Scientist: The target is bifunctional protein PyrR 2 from Lactiplantibacillus plantarum: MQKEVVDSMAMKRALTRITYEIIEQNKGIKNVVLVGVKTRGVYIAQRIAAQLQQLEGTAIPVGELDITAFRDDQPLDQARLSTDYQLTFSVADKRVILVDDVLFTGRTIRAALDALMGGGRPQSIALAVLVDRGHRELPIRADFIGRNIPTARQERIKVTVNEIDGHDGIEIIN

The starting design is a 63-residue minibinder: MNLDQFTPSERRLLKIAIEAAQQGEAEELLRPPDARDEEFFAQARAVLARYRRLFGPDGWTLQ

Co-folded model of the target and the binder:
Amino acid sequence: MQKEVVDSMAMKRALTRITYEIIEQNKGIKNVVLVGVKTRGVYIAQRIAAQLQQLEGTAIPVGELDITAFRDDQPLDQARLSTDYQLTFSVADKRVILVDDVLFTGRTIRAALDALMGGGRPQSIALAVLVDRGHRELPIRADFIGRNIPTARQERIKVTVNEIDGHDGIEIIN
Amino acid sequence: MNLDQFTPSERRLLKIAIEAAQQGEAEELLRPPDARDEEFFAQARAVLARYRRLFGPDGWTLQ
């Protein structure tokens, strides 16, 4: 069973508020870069970057991360050990905003942090998620949250974005 | 247009509010039902109302 809990306009409101909060917390966007976790985190990061540029007048770099090789639920293997740095820019001394669609156990975010390790030492890393659904298993929380949507562990949160799904929304699936 | 009477934070809120109005979304975007967003967008509405008082009845149109 699917139930929409956030419609397109509510999603737009959440992303607009997150964008404003990023500017306010950083006192601007100097040295800010965004890094989206594939796949939907990338589109969300791109939307935030577009709004940041509109509000502040300067383009923000947006990177993409595939965290597959860094997952902790698989044995350490050669692919994980030999995976090259994925971003086209250095994160050294940058204020990195890591962006994902859903914060669940925190394990995706831990893997994303590992994937960033090859790029130098950031000044800071903050986390933005569209949904915090609870059930954290690591001491990882988001700095910017669109919606807190508590769910049962067996439920799923589905985030849709117009760029690849044809519409925006957030649904709970039983 | 002279926006010296607005802080940088207020100018950002104003830009958000005016963009929503230009897209025909002012009532829907600026008056959200979600309590988390409500306080944020109330700030945007208040700044827009002050802008309109300073610059006249067509305060929705910032170019």

Where does it sit?

Colleague: On a mostly helical face. The target offers nonpolar surface at M9, T16, Y20, I23 and L55, positive charges at K12, R13, R17 and R147, and negative ones at E24 and E56. Every structure and binding outcome here is computed, not measured. Each variant is compared with the parent, the best design so far.

Scientist: I'm thinking about L to A at position 13 and K to I at 15 for the binder. Worth it?

Colleague: Probably not; binding is predicted to fall. In the parent, L13 rests against target Y20, while K15 contacts target L55 and hydrogen-bonds to the backbone of target Q54. The variant can't be placed reliably, so losing those contacts is only a possible cause.

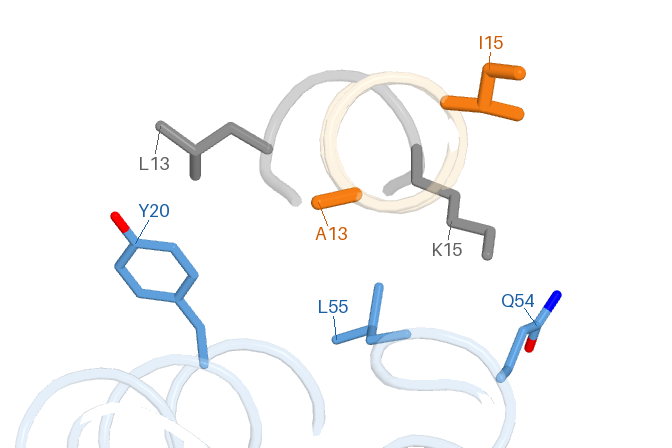
Binder edits L13A and K15I are overlaid on the parent's pose, with old side chains gray, new ones orange, and target Y20, Q54 and L55 blue. The close-ups each come from a single predicted structure, whose polar contacts are dashed; some don't hold up in repeat predictions, and the text doesn't count them.

Scientist: How would you classify E to D at position 27 with L to M at 29: enhancing, neutral or detrimental?

Colleague: Detrimental, by prediction. Binder E27 has no stable partner, while L29 lies against target M9 and R13. The variant's placement is uncertain, and neither edit can be singled out.

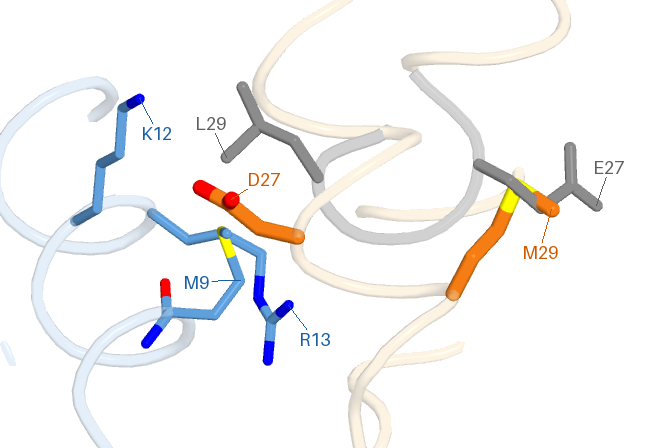
Binder edits E27D and L29M are overlaid on the parent's pose near target M9, K12 and R13.

Scientist: Are L to W at position 13, E to V at 25 and Q to Y at 43 tolerated without loss of affinity?

Colleague: No, predicted affinity is lost. The parent's L13 meets target Y20, Q43 grazes that ring, and E25 forms a salt bridge with target K12. Bulkier rings might crowd target Y20, but there is no dependable structure to check.

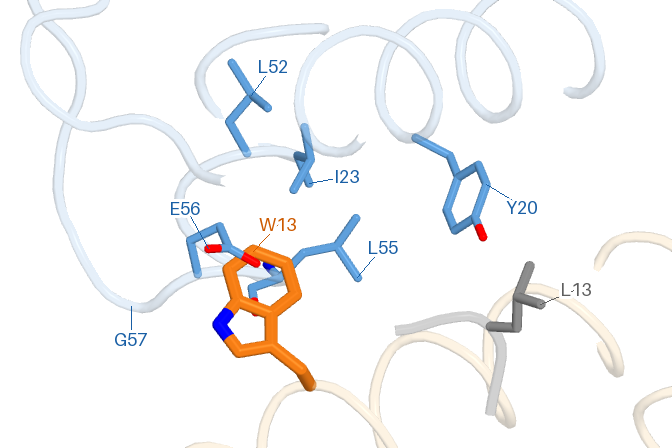
Binder edit L13W is overlaid on the parent's pose near target Y20, I23 and L55.

Scientist: Tell me whether E to I at position 19 with P to A at 32 leaves binding better or worse.

Colleague: Far better in the prediction, so this becomes the parent. Binder I19 lies against target Q54, where E19 made a hydrogen bond, and A32 keeps only a trace of proline's contact with target R13. Isoleucine may help by covering surface without pulling a charge out of water, though the edits aren't separated.

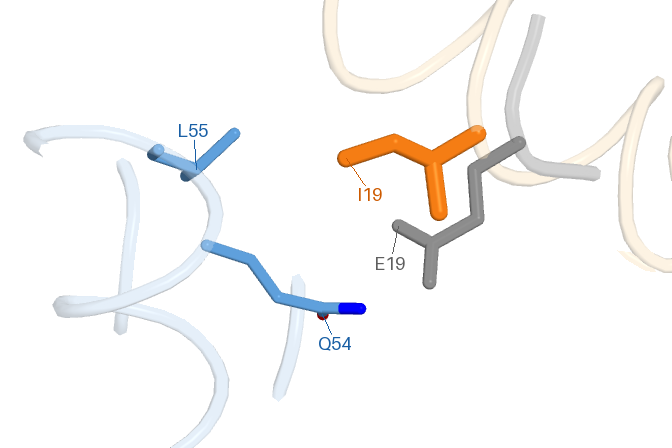
Binder edit E19I is shown beside target Q54 and L55.

Scientist: Is the variant with F to Y at position 6 and L to M at 29 an improvement over that parent?

Colleague: No, it's predicted to be a large step backward. Binder F6 has no lasting target contact, and L29 now only brushes target R13. No reliable arrangement emerges for the variant, and those sparse contacts don't explain the drop.

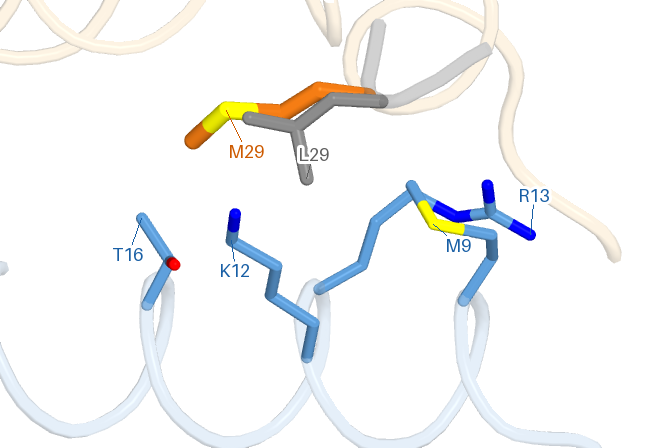
Binder edit L29M is shown with target M9, K12, R13 and T16.

Scientist: What about L to M at position 29 with P to D at 33? Worth it?

Colleague: Probably, yes. A gain in binding is predicted, and both edits carry forward. Binder D33 forms salt bridges with target R13 and R147, where proline only skimmed R13. Binder M29, like the leucine, hardly reaches target R13, while binder R36 gains contact with target I145 and a hydrogen bond to N148. An acid between arginines is the likeliest explanation, although it isn't tested alone.

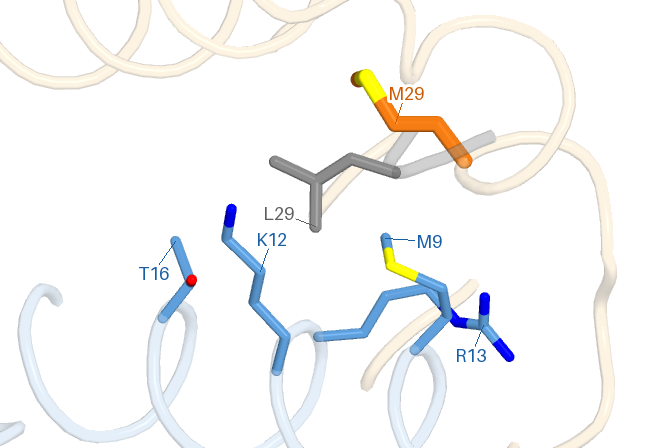
Binder edit L29M appears beside target M9, K12, R13 and T16.

Scientist: Classify M to Y at position 29 together with D to Y at 37.

Colleague: Strongly detrimental to predicted affinity. The parent's M29 grazes target R13, while D37 lies against that arginine and pairs with target R17. The variant has no trustworthy placement, but tyrosine at 37 removes a charge that presumably suits this basic patch.

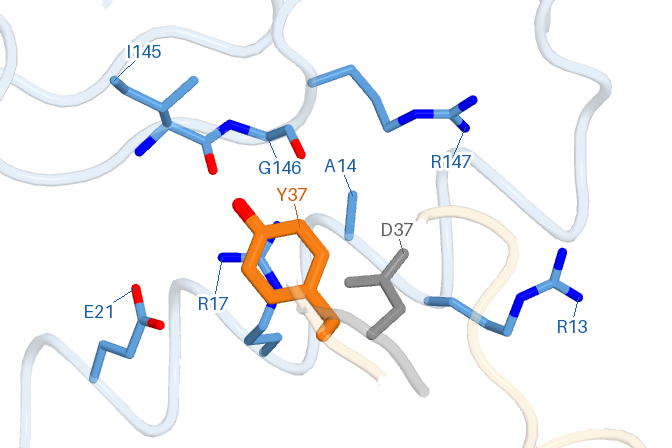
Binder edit D37Y is overlaid on the parent's pose near target R13, R17 and R147.

Scientist: Are S to F at position 9 and L to F at 13 tolerated?

Colleague: No, computed affinity falls sharply. Binder S9 hydrogen-bonds to target E24, and L13 touches target Y20. A phenylalanine side chain cannot make that bond, and the rings may be too large here, though where they would sit is unresolved.

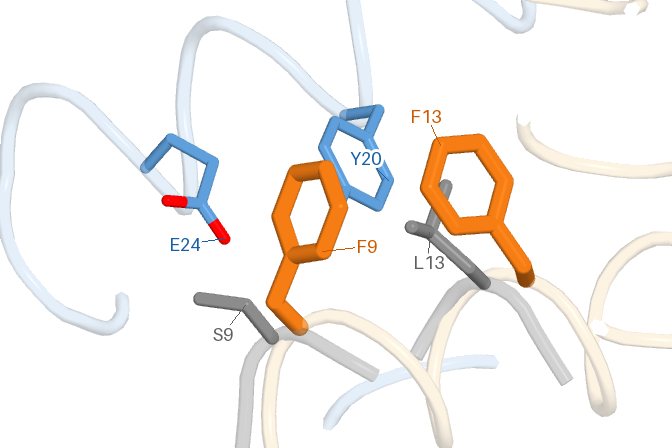
Binder edits S9F and L13F are shown with target Y20 and E24.

Scientist: Does E to W at position 28 with D to W at 37 leave binding better or worse?

Colleague: Much worse, as modelled. The parent's E28 contacts target M9 and has a backbone hydrogen bond with target R13; D37 pairs with target R17. The new contacts can't be assigned. Trading acids for bulky rings beside arginines plausibly costs both attraction and fit.

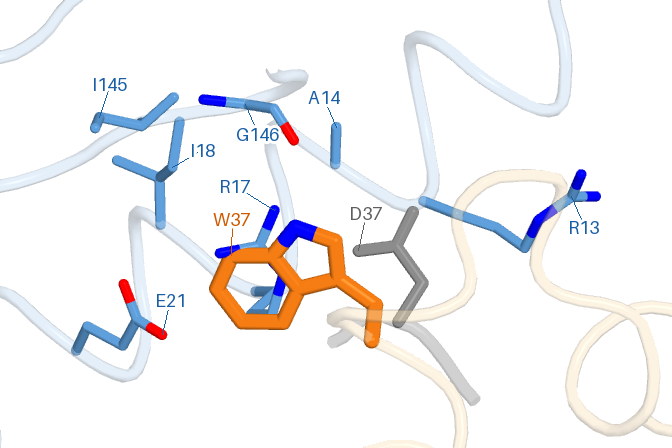
Binder edit D37W is overlaid on the parent's pose near target R13, A14 and R17.

Scientist: Is D to E at position 33 with F to E at 41 an improvement?

Colleague: No, a large setback is predicted. Binder E33 loses aspartate's salt bridges and only skims target R147. Binder E41 gains a bridge to target R13 but lacks phenylalanine's contact with target T16, and binder D37 slips off R13. Negative charge alone seems insufficient; reach and nonpolar coverage probably matter too.

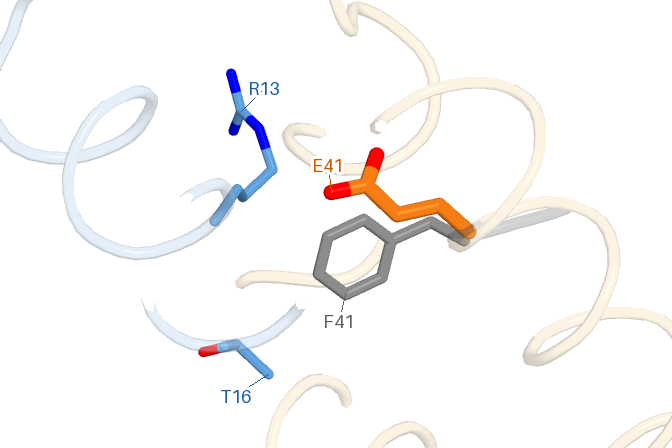
Binder edit F41E is shown beside target R13 and T16.

Scientist: Would L to I at position 13 and E to R at 25 be worth it?

Colleague: Probably not; binding is predicted to fall steeply. Binder I13 still meets target Y20, but R25 puts a positive charge beside target K12, where glutamate made a salt bridge. Repulsion may contribute. Farther away, binder D33, R36 and D37 lose interactions with target R147, N148 and R13, respectively.

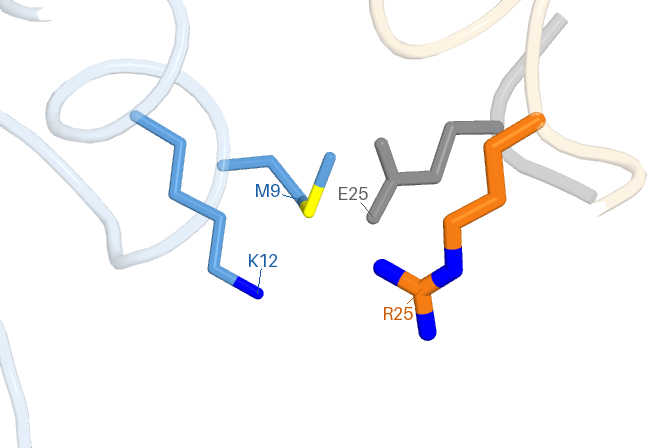
Binder edit E25R is shown with target M9 and K12.

Scientist: Enhancing, neutral or detrimental: L to A at position 13, E to D at 25 and R to E at 36?

Colleague: Highly detrimental in the prediction. In the parent, L13 meets target Y20, E25 pairs with target K12, and R36 hydrogen-bonds to target N148 while sitting near the like-charged R17. Shortening 13 and 25 could weaken their contacts, but without a credible bound structure the blame can't be divided.

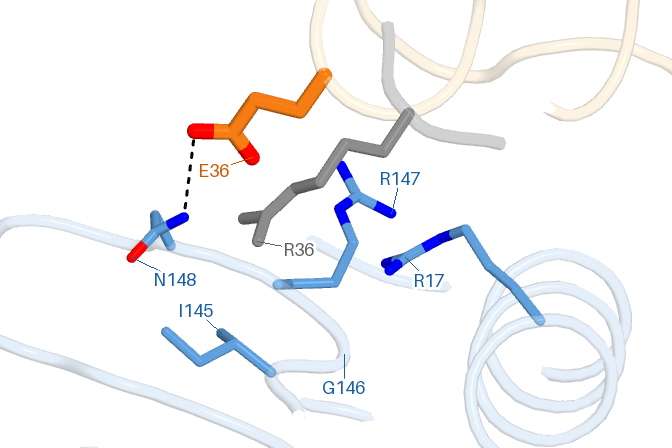
Binder edit R36E is shown with target R17, I145, R147 and N148.

Scientist: Does the binder tolerate R to N at position 31, A to P at 32 and R to E at 36?

Colleague: Yes, and predicted affinity even improves, making this the parent. Binder E36 forms a salt bridge with target R147 and a backbone hydrogen bond with R17, probably also relieving arginine's repulsion. At target R13, binder P32 restores contact and D34 gains a bridge, while N31 gives up a glancing touch. Binder D33 loses its bridge to target R147. The gain belongs to the combination.

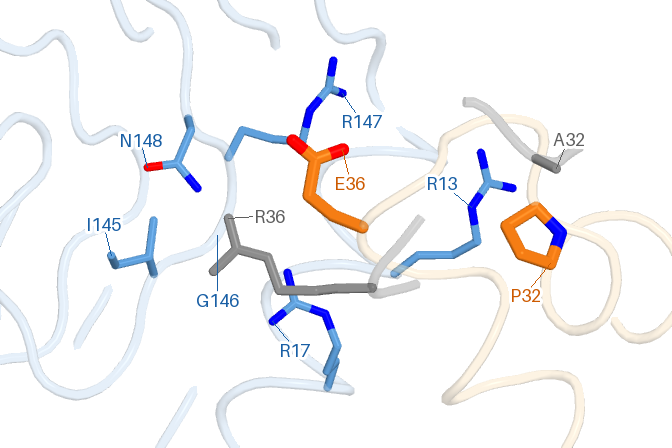
Binder edits R36E and A32P are shown with target R13, R17 and R147.

Scientist: Better or worse with I to V at position 16 and M to F at 29?

Colleague: Worse, by prediction. The shorter V16 no longer reaches target Y20. The parent's M29 now spans target M9, K12, R13 and T16; F29 does too, adding a backbone hydrogen bond with R13. However, binder E25 leaves target M9, and binder D33 and D34 lose their bridges to target R13, so the ring may disturb its neighbours.

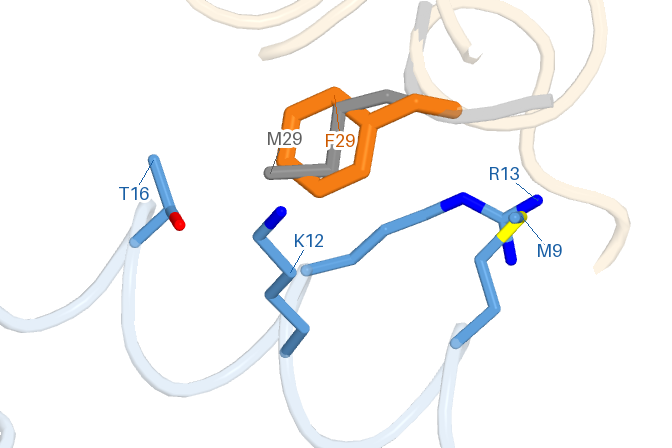
Binder edit M29F is shown with target M9, K12, R13 and T16.

Scientist: Does L to V at position 13 with K to Y at 15 improve on the parent?

Colleague: No, modelled binding is far weaker. Binder V13 keeps target Y20, and Y15 touches target Q54 as well as L55. Binder Q43 gains a hydrogen bond to target Y20, but I16 loses that ring and F41 loses target T16. The lost nonpolar contacts may outweigh the additions.

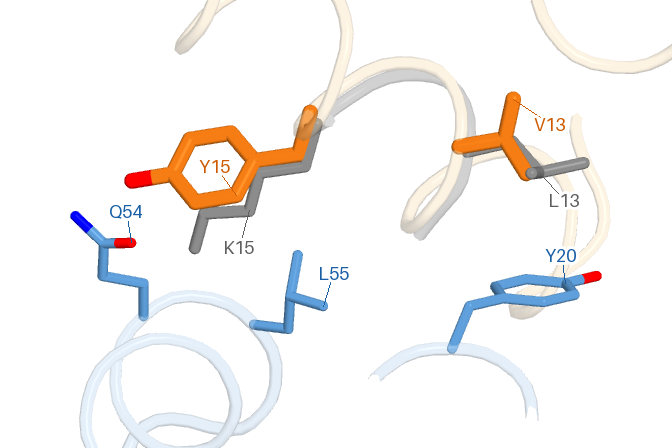
Binder edits K15Y and L13V are shown with target Y20, Q54 and L55.

Scientist: I'm considering Q to N at position 22, P to A at 32 and E to R at 36. Worth it?

Colleague: Probably not; weaker binding is expected. Neither residue at 22 holds a target contact, and A32 still touches target R13. Binder R36 hydrogen-bonds to target N148 but gives up the R147 bridge and returns positive charge beside R17, a plausible cost. Binder D33 regains target R147, while D34 loses its bridge to target R13.

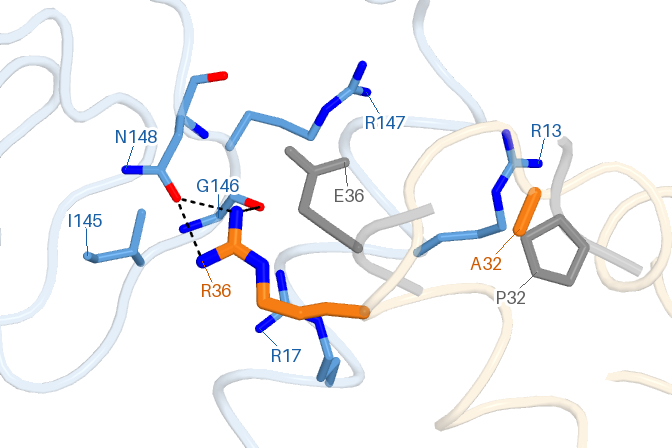
Binder edits E36R and P32A are shown with target R13, R17, R147 and N148.

Scientist: How do you classify R to P at position 12 with E to I at 25?

Colleague: Enhancing, by prediction, and this becomes the parent. Binder P12 keeps contact with target Y20 and I23 while shedding salt bridges to E24 and E56. Binder I25 lies against target M9 and K12, without glutamate's bridge. Binder S9 gains a backbone hydrogen bond with target Y20, and Q23 loses its bond to target K12. Exposed salt bridges often contribute little, so close nonpolar contact may be worth more here.

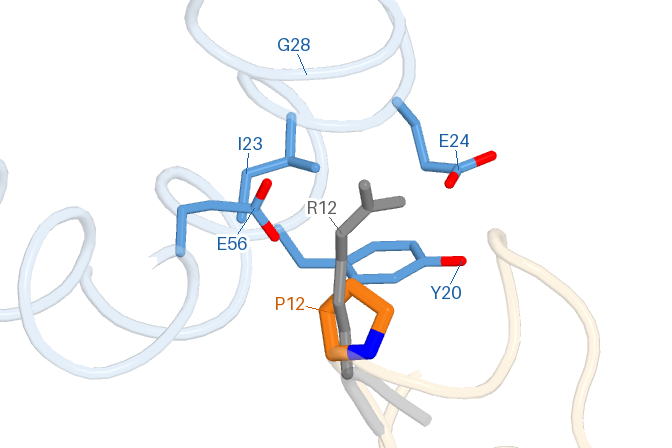
Binder edit R12P is shown with target Y20, I23, E24 and E56.

Scientist: Are P to R at position 12, I to D at 25 and M to L at 29 tolerated without loss?

Colleague: No, predicted affinity drops. Binder R12 again pairs with target E24 and E56, and D25 with target K12. But L29 lacks methionine's contact with target T16, and binder S9 loses its backbone bond with target Y20. Again, these salt bridges seem not to repay what is lost.

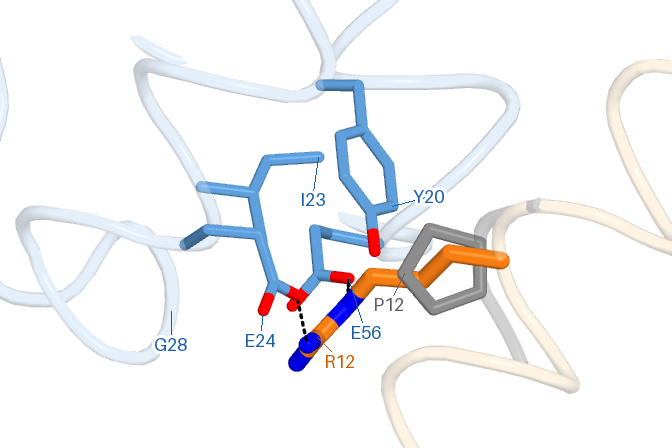
Binder edit P12R is shown with target Y20, I23, E24 and E56.

Scientist: Which design comes out best overall?

Colleague: The current parent, predicted to bind far better than the start, with a confidently modelled interface. It carries R to P at position 12, E to I at 19 and 25, L to M at 29, R to N at 31, P to D at 33 and R to E at 36. Position 32 is back to proline.

Its sequence is: MNLDQFTPSERPLLKIAIIAAQQGIAEEMLNPDDAEDEEFFAQARAVLARYRRLFGPDGWTLQ

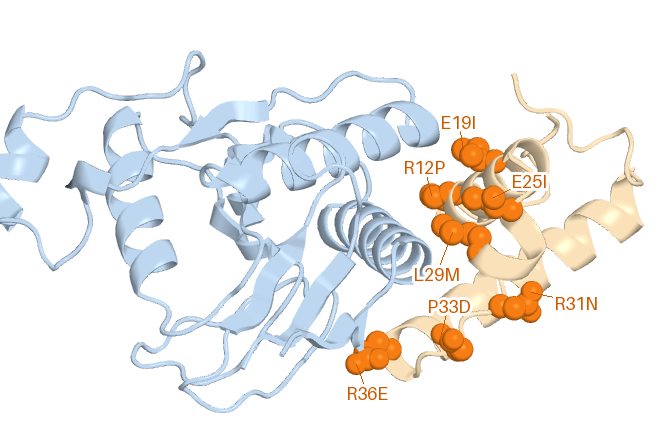
The whole final complex shows the target in pale blue and the binder in pale orange, with side chains that differ from the start as orange spheres.

Scientist: So what does this target want from a binder?

Colleague: The edits come in groups, so preferences at single positions are inferences. The predictions favor moderately sized nonpolar side chains along the binder's first helix: P12, L13, I16 and I19, covering target T16, Y20, I23, Q54 and L55, with hydrogen bonds from binder S9 and K15. They also favor binder I25 and M29 over target M9 and K12, though methionine appears in both gains and losses.

Around target R13, R17 and R147, they favor acids at binder positions 33, 34, 36 and 37, with binder P32, F40 and F41 lying along the arginines. They disfavor positive charge at binder 25 or 36, aromatic rings in place of D37, and an acid in place of F41. Every variant replacing binder L13 is predicted to bind worse, so leucine is the safest choice there. Overall, they favor negative charge facing the target's arginine cluster and snug nonpolar contact along the rest of the site.